A tryptophan in a loop, just ahead of a cysteine, was the landmark of this site on a thioredoxin domain-containing protein from Pseudomonadota. The binder facing it was an antibody Fv. Every effect on binding described here came from a computed assessment of modelled structures, with nothing measured at the bench.

Target sequence: MNRRTFLITSTAAAVALPAFAGSIDYTPGLVDRHLAAGDTVFLDFTTQWCTTCNAQKRVLGKLKGQNPAYEQNIVFITVDYDDYRRDPLTVGLNIPRRSTLVALKGDKELGRIVAGTSTAQIQGLMDAALSASVA

Starting Fv: VH: EVQLVQSGAEVKKPGASVKVSCKASGYTFTYLFMHWVRQAPGQGLEWIGIIDPENGDTVYRRKFQGRVTMTADTSTSTVYMELSSLRSEDTAVYYCARMGPEVILDVWGQGTLVTVSS VL: DVQVTQSPSSLSASVGDRVTITCRSSQSLDDGDGYIDLSWYLHKPGKAPQLLIYEASLRASGVPDRFSGSGSGTDFTLTISSLQPEDFATYYCMQLYRKTLTFGQGTKVEIK

Predicted structure:
């Protein structure tokens, strides 16, 4: 089982890791704490060497760059599906595979995308999360 | 019209190196991974490794670690595979193959015959 | 590394025969995620390999209905329900586990 990574914080080149600067790596309990705090959470269940996962990340990065409100209002969390396949979060949400995106607020699932990569589809889910975050 | 076009056949002596090219067209080169696979005469298909053209990351089958180098040139949409310290058992047809969205090798190059002979 | 074993290594068959080829993996490929990284390829000498089946059971575009895949866990099967003249070739299963692609050793289907 290959882990997503241990990020070496001091080596983040200043040039530009802006696309992932707002994304937090999942650890057990993280999602529950944010939901309890009233945050809107957007989950990316992903692995390395995943073409569909990478296509989704490219769309997410583009959309975040176009509208800063997404990162200002939504907590983005990356869940390594290989590491957390059997985690209570993953099992409890019935995540069917890597490349699954899920938006949550409170006790409610706002929507999900399984393996979809289109800009319209992903923007729809991000907009649903954004709308819930400001309501 | 997705295509992978490989460089021509090569004849090499033991101990030399070979560098095979694979030019991609018809899709965004940096969005999909590229694999290399070979078939020696009378043998099955053998995976060599994978490259991510966006950032140059690679994973090689352990057997080839230390002898293979894969690179990508985004300006020409071309992946290269270099195999060094050639032996007669490296005689094979070498294929590049694109990894499609569902973890499939959906598009293959035409193959490049590399012959290693004394 | 995951090991993949095909059976048989070769077989002789006639046009119209039902052919079954098996692929066994040393690791389970369906450990609860609903996604099976196993595919089947057809290969003829002098030509590039051709994808037949992906996700264990889904036919690739343009692949005739006589080809079907099945299986789960460690055991997978390719079936050709009525062998045609163009089906005489070598067949490979391929799997991805973690970061590694592994081909089975191949099954050569020859005319009887």
């Amino acid at each position: 089982m290959n882990r997503r990574t241990f990020l070496i914080t001091s080596t983040a080149a200043a040039v530009a890791l802006p696309a992932f600067a707002g994304s937090i790596d999942y650890t057990p309990g993280l999602v529950d704490r944010h939901l309890a705090a009233g945050d809107t959470v957007f989950l990316d269940f992903t692995t390395q060497w995943c073409t569909t996962c990478n296509a989704q990340k490219r769309v997410l990065g583009k959309l975040k760059g176009q509208n800063p409100a997404y990162e200002q209002n939504i907590v983005f969390i990356t869940v390594d599906y290989d590491d957390y396949r059997r985690d209570p979060l993953t099992v409890g949400l019935n995540i069917p595979r890597r490349s699954t995106l899920v938006a949550l607020k409170g006790d409610k699932e706002l929507g999900r995308i399984v393996a979809g990569t289109s800009t319209a589809q992903i923007q729809g889910l991000m907009d649903a999360a954004l709308s819930a975050s400001v309501a | 019209e997705v295509q992978l076009v490989q460089s021509g056949a090569e004849v090499k002596k033991p101990g030399a190196s070979v560098k095979v090219s694979c030019k991609a067209s018809g899709y965004t080169f940096t969005y999909l991974f590229m694999h290399w696979v070979r078939q020696a005469p009378g043998q099955g298909l053998e995976w060599i490794g994978i490259i991510d053209p966006e950032n140059g990351d690679t994973v090689y089958r352990r057997k080839f670690q230390g002898r293979v180098t894969m690179t990508a040139d985004t300006s020409t949409s071309t992946v290269y595979m270099e195999l060094s310290s050639l032996r007669s058992e490296d005689t094979a047809v070498y294929y590049c193959a694109r990894m499609g969205p569902e973890v499939i090798l959906d598009v293959w190059g035409q193959g490049t015959l590399v012959t290693v002979s004394s | 590394d995951v090991q993949v074993t095909q059976s048989p290594s070769s077989l002789s068959a006639s046009v119209g025969d039902r052919v079954t080829i098996t692929c066994r993996s040393s690791q389970s490929l369906d450990d609860g995620d609903g996604y099976i990284d196993l595919s089947w390829y057809l290969h003829k000498p002098g030509k590039a390999p051709q994808l037949l089946i992906y996700e264990a059971s889904l036919r690739a575009s343009g692949v005739p209905d006589r080809f079907s895949g099945s299986g789960s866990g460690t055991d997978f099967t390719l079936t050709i329900s009525s062998l045609q003249p163009e089906d005489f070739a070598t067949y490979y299963c391929m799997q991805l586990y973690r970061k590694t692609l592994t081909f089975g050793q191949g099954t050569k289907v020859e005319i009887k």

Numbering runs sequentially along each chain and follows no antibody scheme. At the start, heavy F33, I50, D52, D57 and V59 and light K99 surrounded that tryptophan, target W49. Heavy CDR loops met target T51, T52 and R58, while light D31 and D37 formed salt bridges with target R85 and R98, respectively. Each design was built on the best so far, the incumbent, and compared with it.

The first design carried light L96R, at a CDR-L3 position where leucine had no consistent contact with the target. It was a better predicted binder and became the incumbent. The arginine hydrogen-bonded to the backbone of target W49. It also lay near the like charge of target R98, but having a long polar side chain that reached the target apparently outweighed the repulsion.

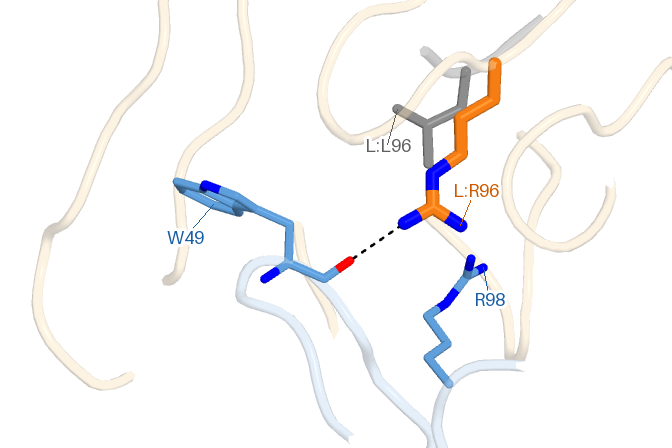
Light L96R beside target W49 and R98, with the old side chain in gray, the new one in orange and target residues in blue. Throughout, dashed lines are the polar contacts of just the one model drawn; a bond that most other predictions lack is treated as absent in the text.

Next came heavy Y31W/D57Y with light Y35N, replacing residues that rested against target R58, W49 and R98, respectively. The combination was expected to hurt badly and was dropped. The model could not place the Fv with any certainty, and the loss could not be assigned to one substitution.

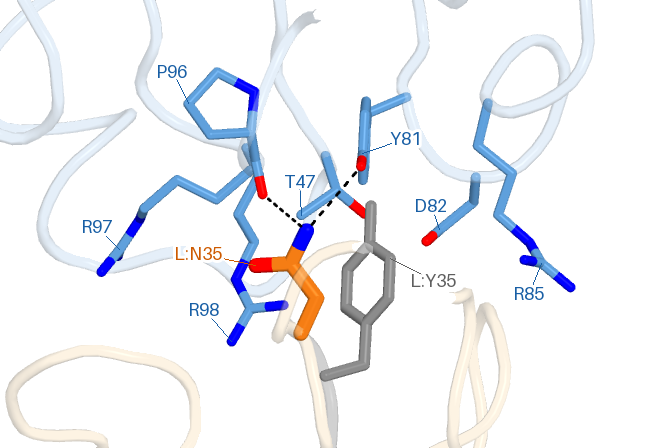
Light Y35N with target T47, Y81, D82, R85, P96, R97 and R98.

Heavy D57F changed only the CDR-H2 aspartate lying against target W49. This design was far less likely to bind, by the model. No reliable pose emerged. An aromatic ring can be a good partner for tryptophan, but this edge of the pocket may have needed something small or polar, which could also account for the previous result.

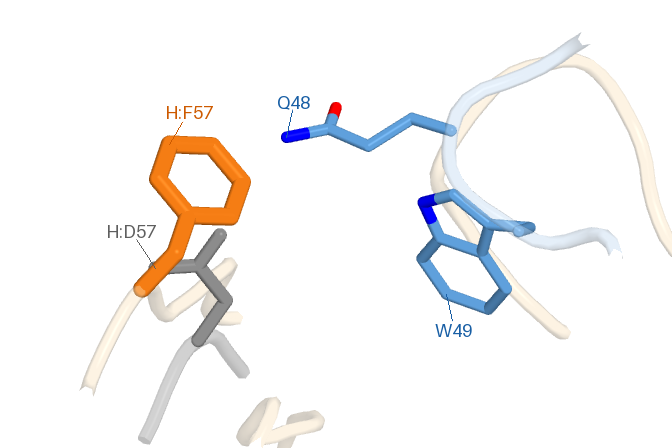
Heavy D57F near target Q48 and W49.

Heavy F33L replaced a CDR-H1 ring that spanned target W49, C50 and T51. The result was a much poorer predicted binder. With no trustworthy structure to inspect, one plausible reason was that leucine, though hydrophobic, lacked the broad, flat face needed to cover this stretch.

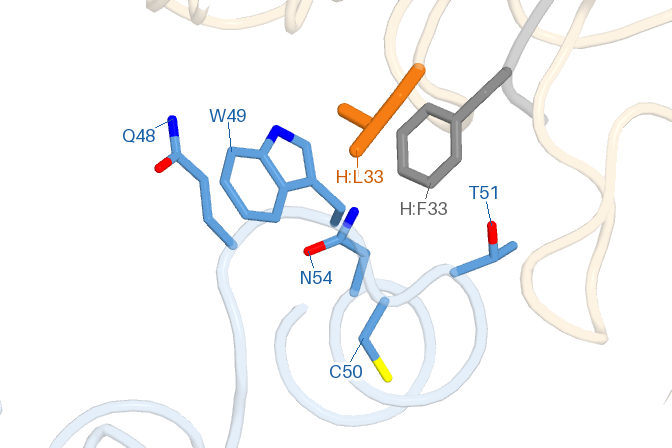
Heavy F33L with target Q48, W49, C50, T51 and N54.

In CDR-H3, heavy P101L exchanged a proline that only grazed target T51 in the incumbent. The substitution was expected to help and was kept. Leucine settled against T51, and backbone hydrogen bonds formed with target T51 and T52. Removing proline frees a backbone amide, and the larger nonpolar side chain probably fitted the threonine surface more closely.

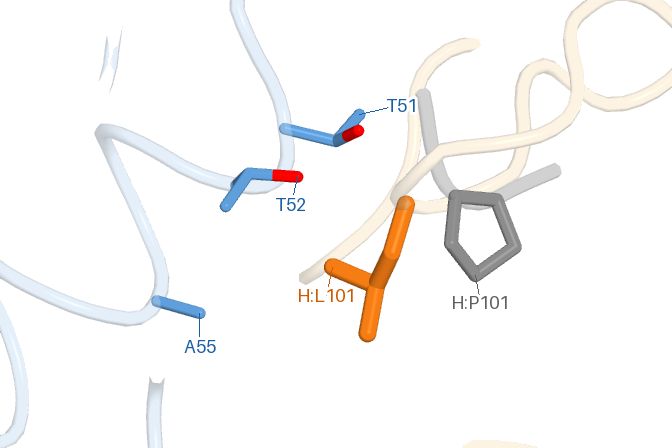
Heavy P101L alongside target T51, T52 and A55.

The following design combined heavy L32H/M99D with light L58K. Heavy L32 had leaned on target T51, heavy M99 had brushed target W49 and T51, and light L58 had made no lasting contact. By the model this design was more likely to bind, and all three substitutions entered the incumbent. Heavy H32 still touched T51, heavy D99 hydrogen-bonded to it, and light K58 remained out of steady contact. Elsewhere, light L29 gained a backbone hydrogen bond with target R85, while CDR-H3 lost its backbone bonds to T51 and a salt bridge to target R97. Aspartate suits a threonine hydroxyl, though its contribution was never isolated.

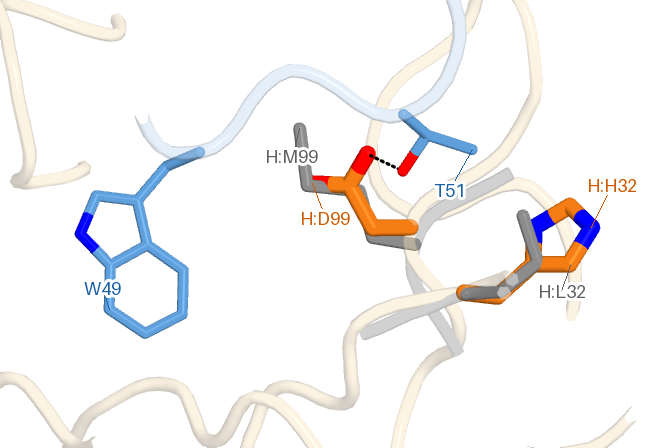
Heavy L32H/M99D next to target W49 and T51.

Light D37R reversed the charge of the CDR-L1 residue that formed a salt bridge with target R98. It gave a poorer predicted binder, so the aspartate stayed. Arginine now faced arginine, and heavy H32 and D99 lost their contacts with target T51. Turning attraction into repulsion likely cost more than new polar contacts elsewhere could repay.

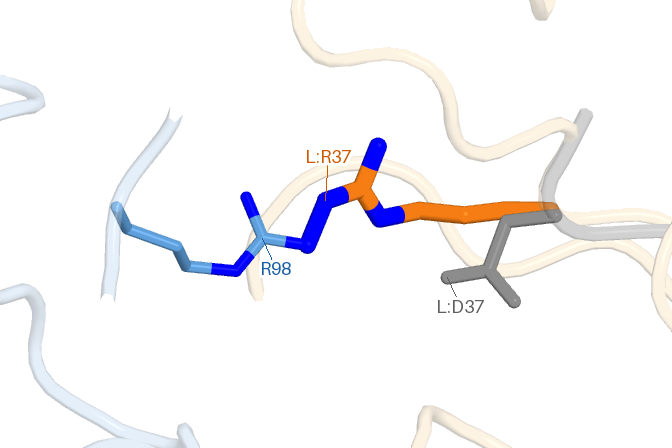
Light D37R and target R98, with the old binder laid onto the new pose.

Light R96N shortened the arginine that by then hydrogen-bonded to the backbone of target Q48 and lay against target R98. This was expected to hurt and was not carried forward. Asparagine made no stable contact, and the bond between heavy D99 and target T51 disappeared as other contacts rearranged. Since leucine had also fallen short here, reach seemed to matter more than relief from a nearby like charge.

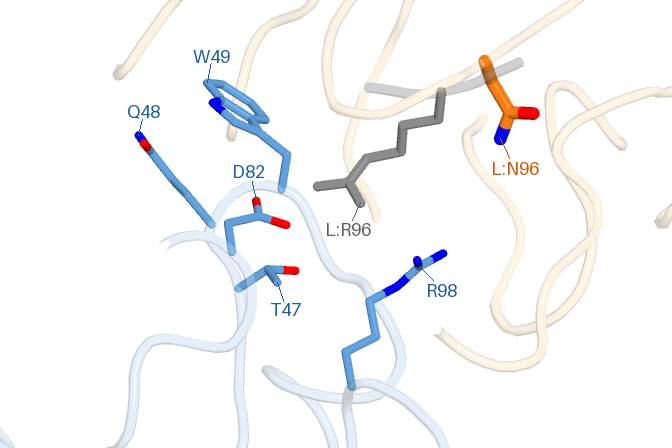
Light R96N with target T47, Q48, W49, D82 and R98.

Heavy I51L/G100A made conservative changes to residues that only skimmed target W49 and T51, respectively. The model rated the design less likely to bind, and the incumbent stood. Both new residues remained marginal, yet several light-chain contacts vanished, including the hydrogen bond from light K99 to target Q48. The contacts at the substituted positions did not explain the result.

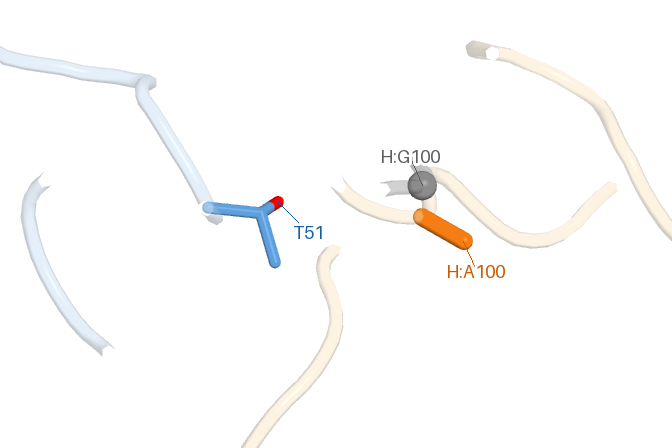
Heavy G100A beside target T51.

Heavy L101G removed the side chain resting on target T51. A far poorer predicted binder resulted, and no dependable pose was found. Glycine has a free backbone amide just as leucine does, so that feature alone seemed insufficient. Lost packing and a floppier loop were the likely costs.

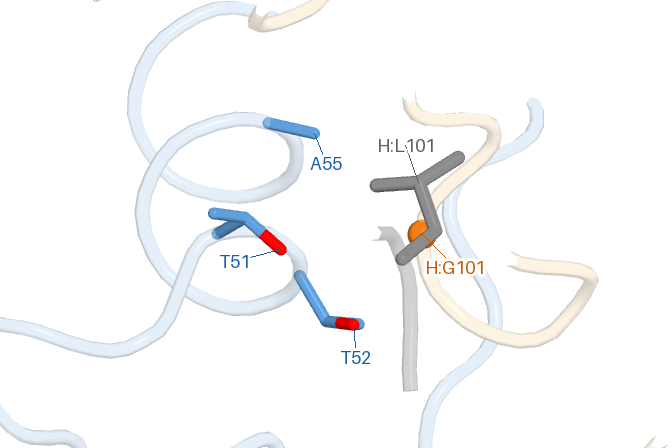
Heavy L101G with target T51, T52 and A55.

Light K99L replaced a CDR-L3 lysine that hydrogen-bonded to target Q48 and lay along target W49. The substitution was expected to hurt and was set aside. Leucine made only glancing contact with target W49 and T51, and the pose shifted, with heavy F33 leaving target W49 and C50 for N54. Lysine's hydrocarbon stem and charged tip probably worked together to hold the Fv in register.

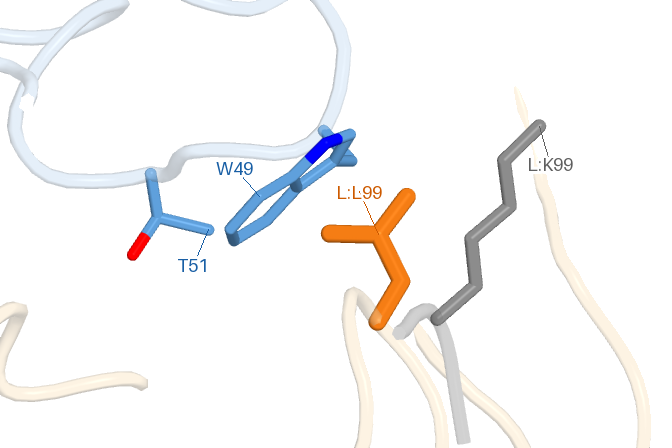
Light K99L near target W49 and T51, with the old binder laid onto the new pose.

Another design paired heavy F33Y with light K99T, altering the ring against target W49 and C50 and that same lysine at target Q48 and W49. It was much less likely to bind, by the model, which found no convincing placement. The preceding design made loss of the lysine a reasonable suspect, but this pair could not separate the two effects.

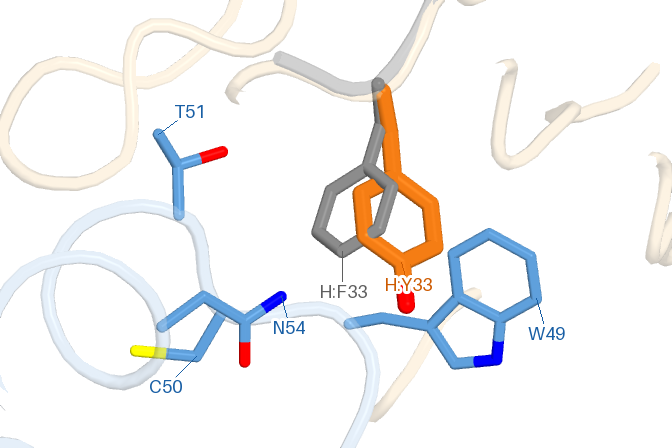
Heavy F33Y with target W49, C50, T51 and N54, the variant laid onto the earlier design's pose.

In heavy T58A/G100N/L101Q, the threonine and glycine had scarcely reached target W49 and T51, respectively, while the leucine had sat against T51. These substitutions were expected to hurt greatly and were discarded. Heavy A58 and N100 stayed peripheral, whereas Q101 touched target C50, T51, T52 and R98 and made a backbone hydrogen bond with T51. However, heavy H32 and D99 lost their hold on T51. Burying a polar amide or losing glycine's flexibility might have been responsible; either way, broader contact was no guarantee of a better prediction.

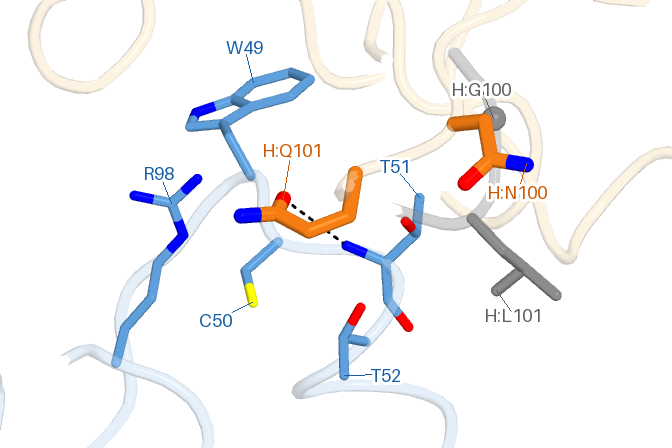
Heavy G100N/L101Q with target W49, C50, T51, T52 and R98, the old binder laid onto the new pose.

Heavy F33Y/E102N changed the phenylalanine on target W49 and C50 and a CDR-H3 glutamate in faint contact with target T52 and A115. This was a better predicted binder and replaced the incumbent. Tyrosine covered target W49, C50 and T51 and hydrogen-bonded to target N54. Asparagine formed hydrogen bonds with target T52, R97 and the backbone of A115, plus a backbone bond with T52. The tyrosine plausibly preserved ring packing while adding a polar link, and the amide, unlike glutamate, could both donate and accept hydrogen bonds. Neither substitution was tested alone, so the credit belonged to the pair.

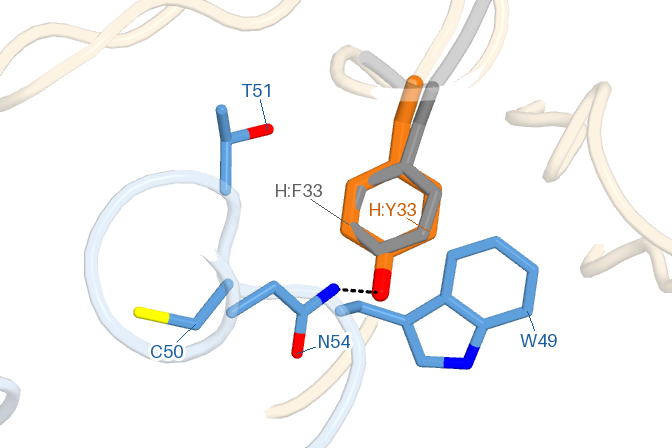
Heavy F33Y among target W49, C50, T51 and N54.

That design was the best overall and a far better predicted binder than the start, with a confidently modelled interface. It carried heavy L32H/F33Y/M99D/P101L/E102N and light L58K/L96R.

Final Fv: VH: EVQLVQSGAEVKKPGASVKVSCKASGYTFTYHYMHWVRQAPGQGLEWIGIIDPENGDTVYRRKFQGRVTMTADTSTSTVYMELSSLRSEDTAVYYCARDGLNVILDVWGQGTLVTVSS VL: DVQVTQSPSSLSASVGDRVTITCRSSQSLDDGDGYIDLSWYLHKPGKAPQLLIYEASKRASGVPDRFSGSGSGTDFTLTISSLQPEDFATYYCMQRYRKTLTFGQGTKVEIK

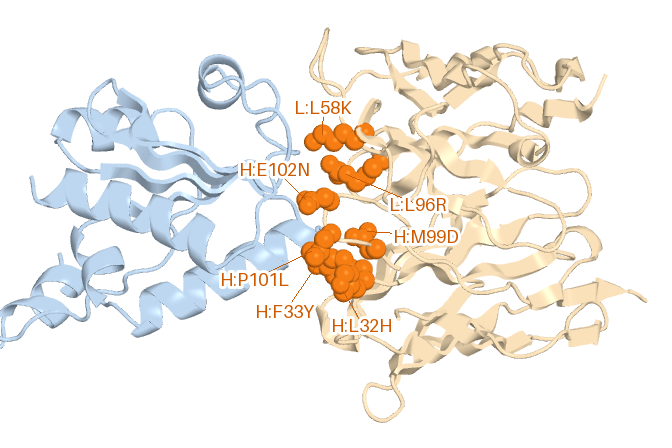
The whole final complex, with the target in pale blue, the binder in pale orange and side chains that differ from the start as orange spheres.

For this target, the predictions favored enclosing W49 with an aromatic ring at heavy 33, a small polar residue such as aspartate at heavy 57, and a lysine at light 99 that also reached target Q48. Around target T51 and T52, they favored leucine at heavy 101, flanked by hydrogen-bonding side chains at heavy 99 and 102, although those two were only assessed in combinations. The target's charged patch was best met by an acid at light 37 and a long arginine at light 96. In the final model, light R96 and R98 paired with target D82 and D83, respectively, and light E55 with target R97. The changes to avoid, by the model, were a bulky ring at heavy 57, loss of the ring at heavy 33, glycine at heavy 101, a positive charge at light 37, and shorter side chains at light 96 or 99.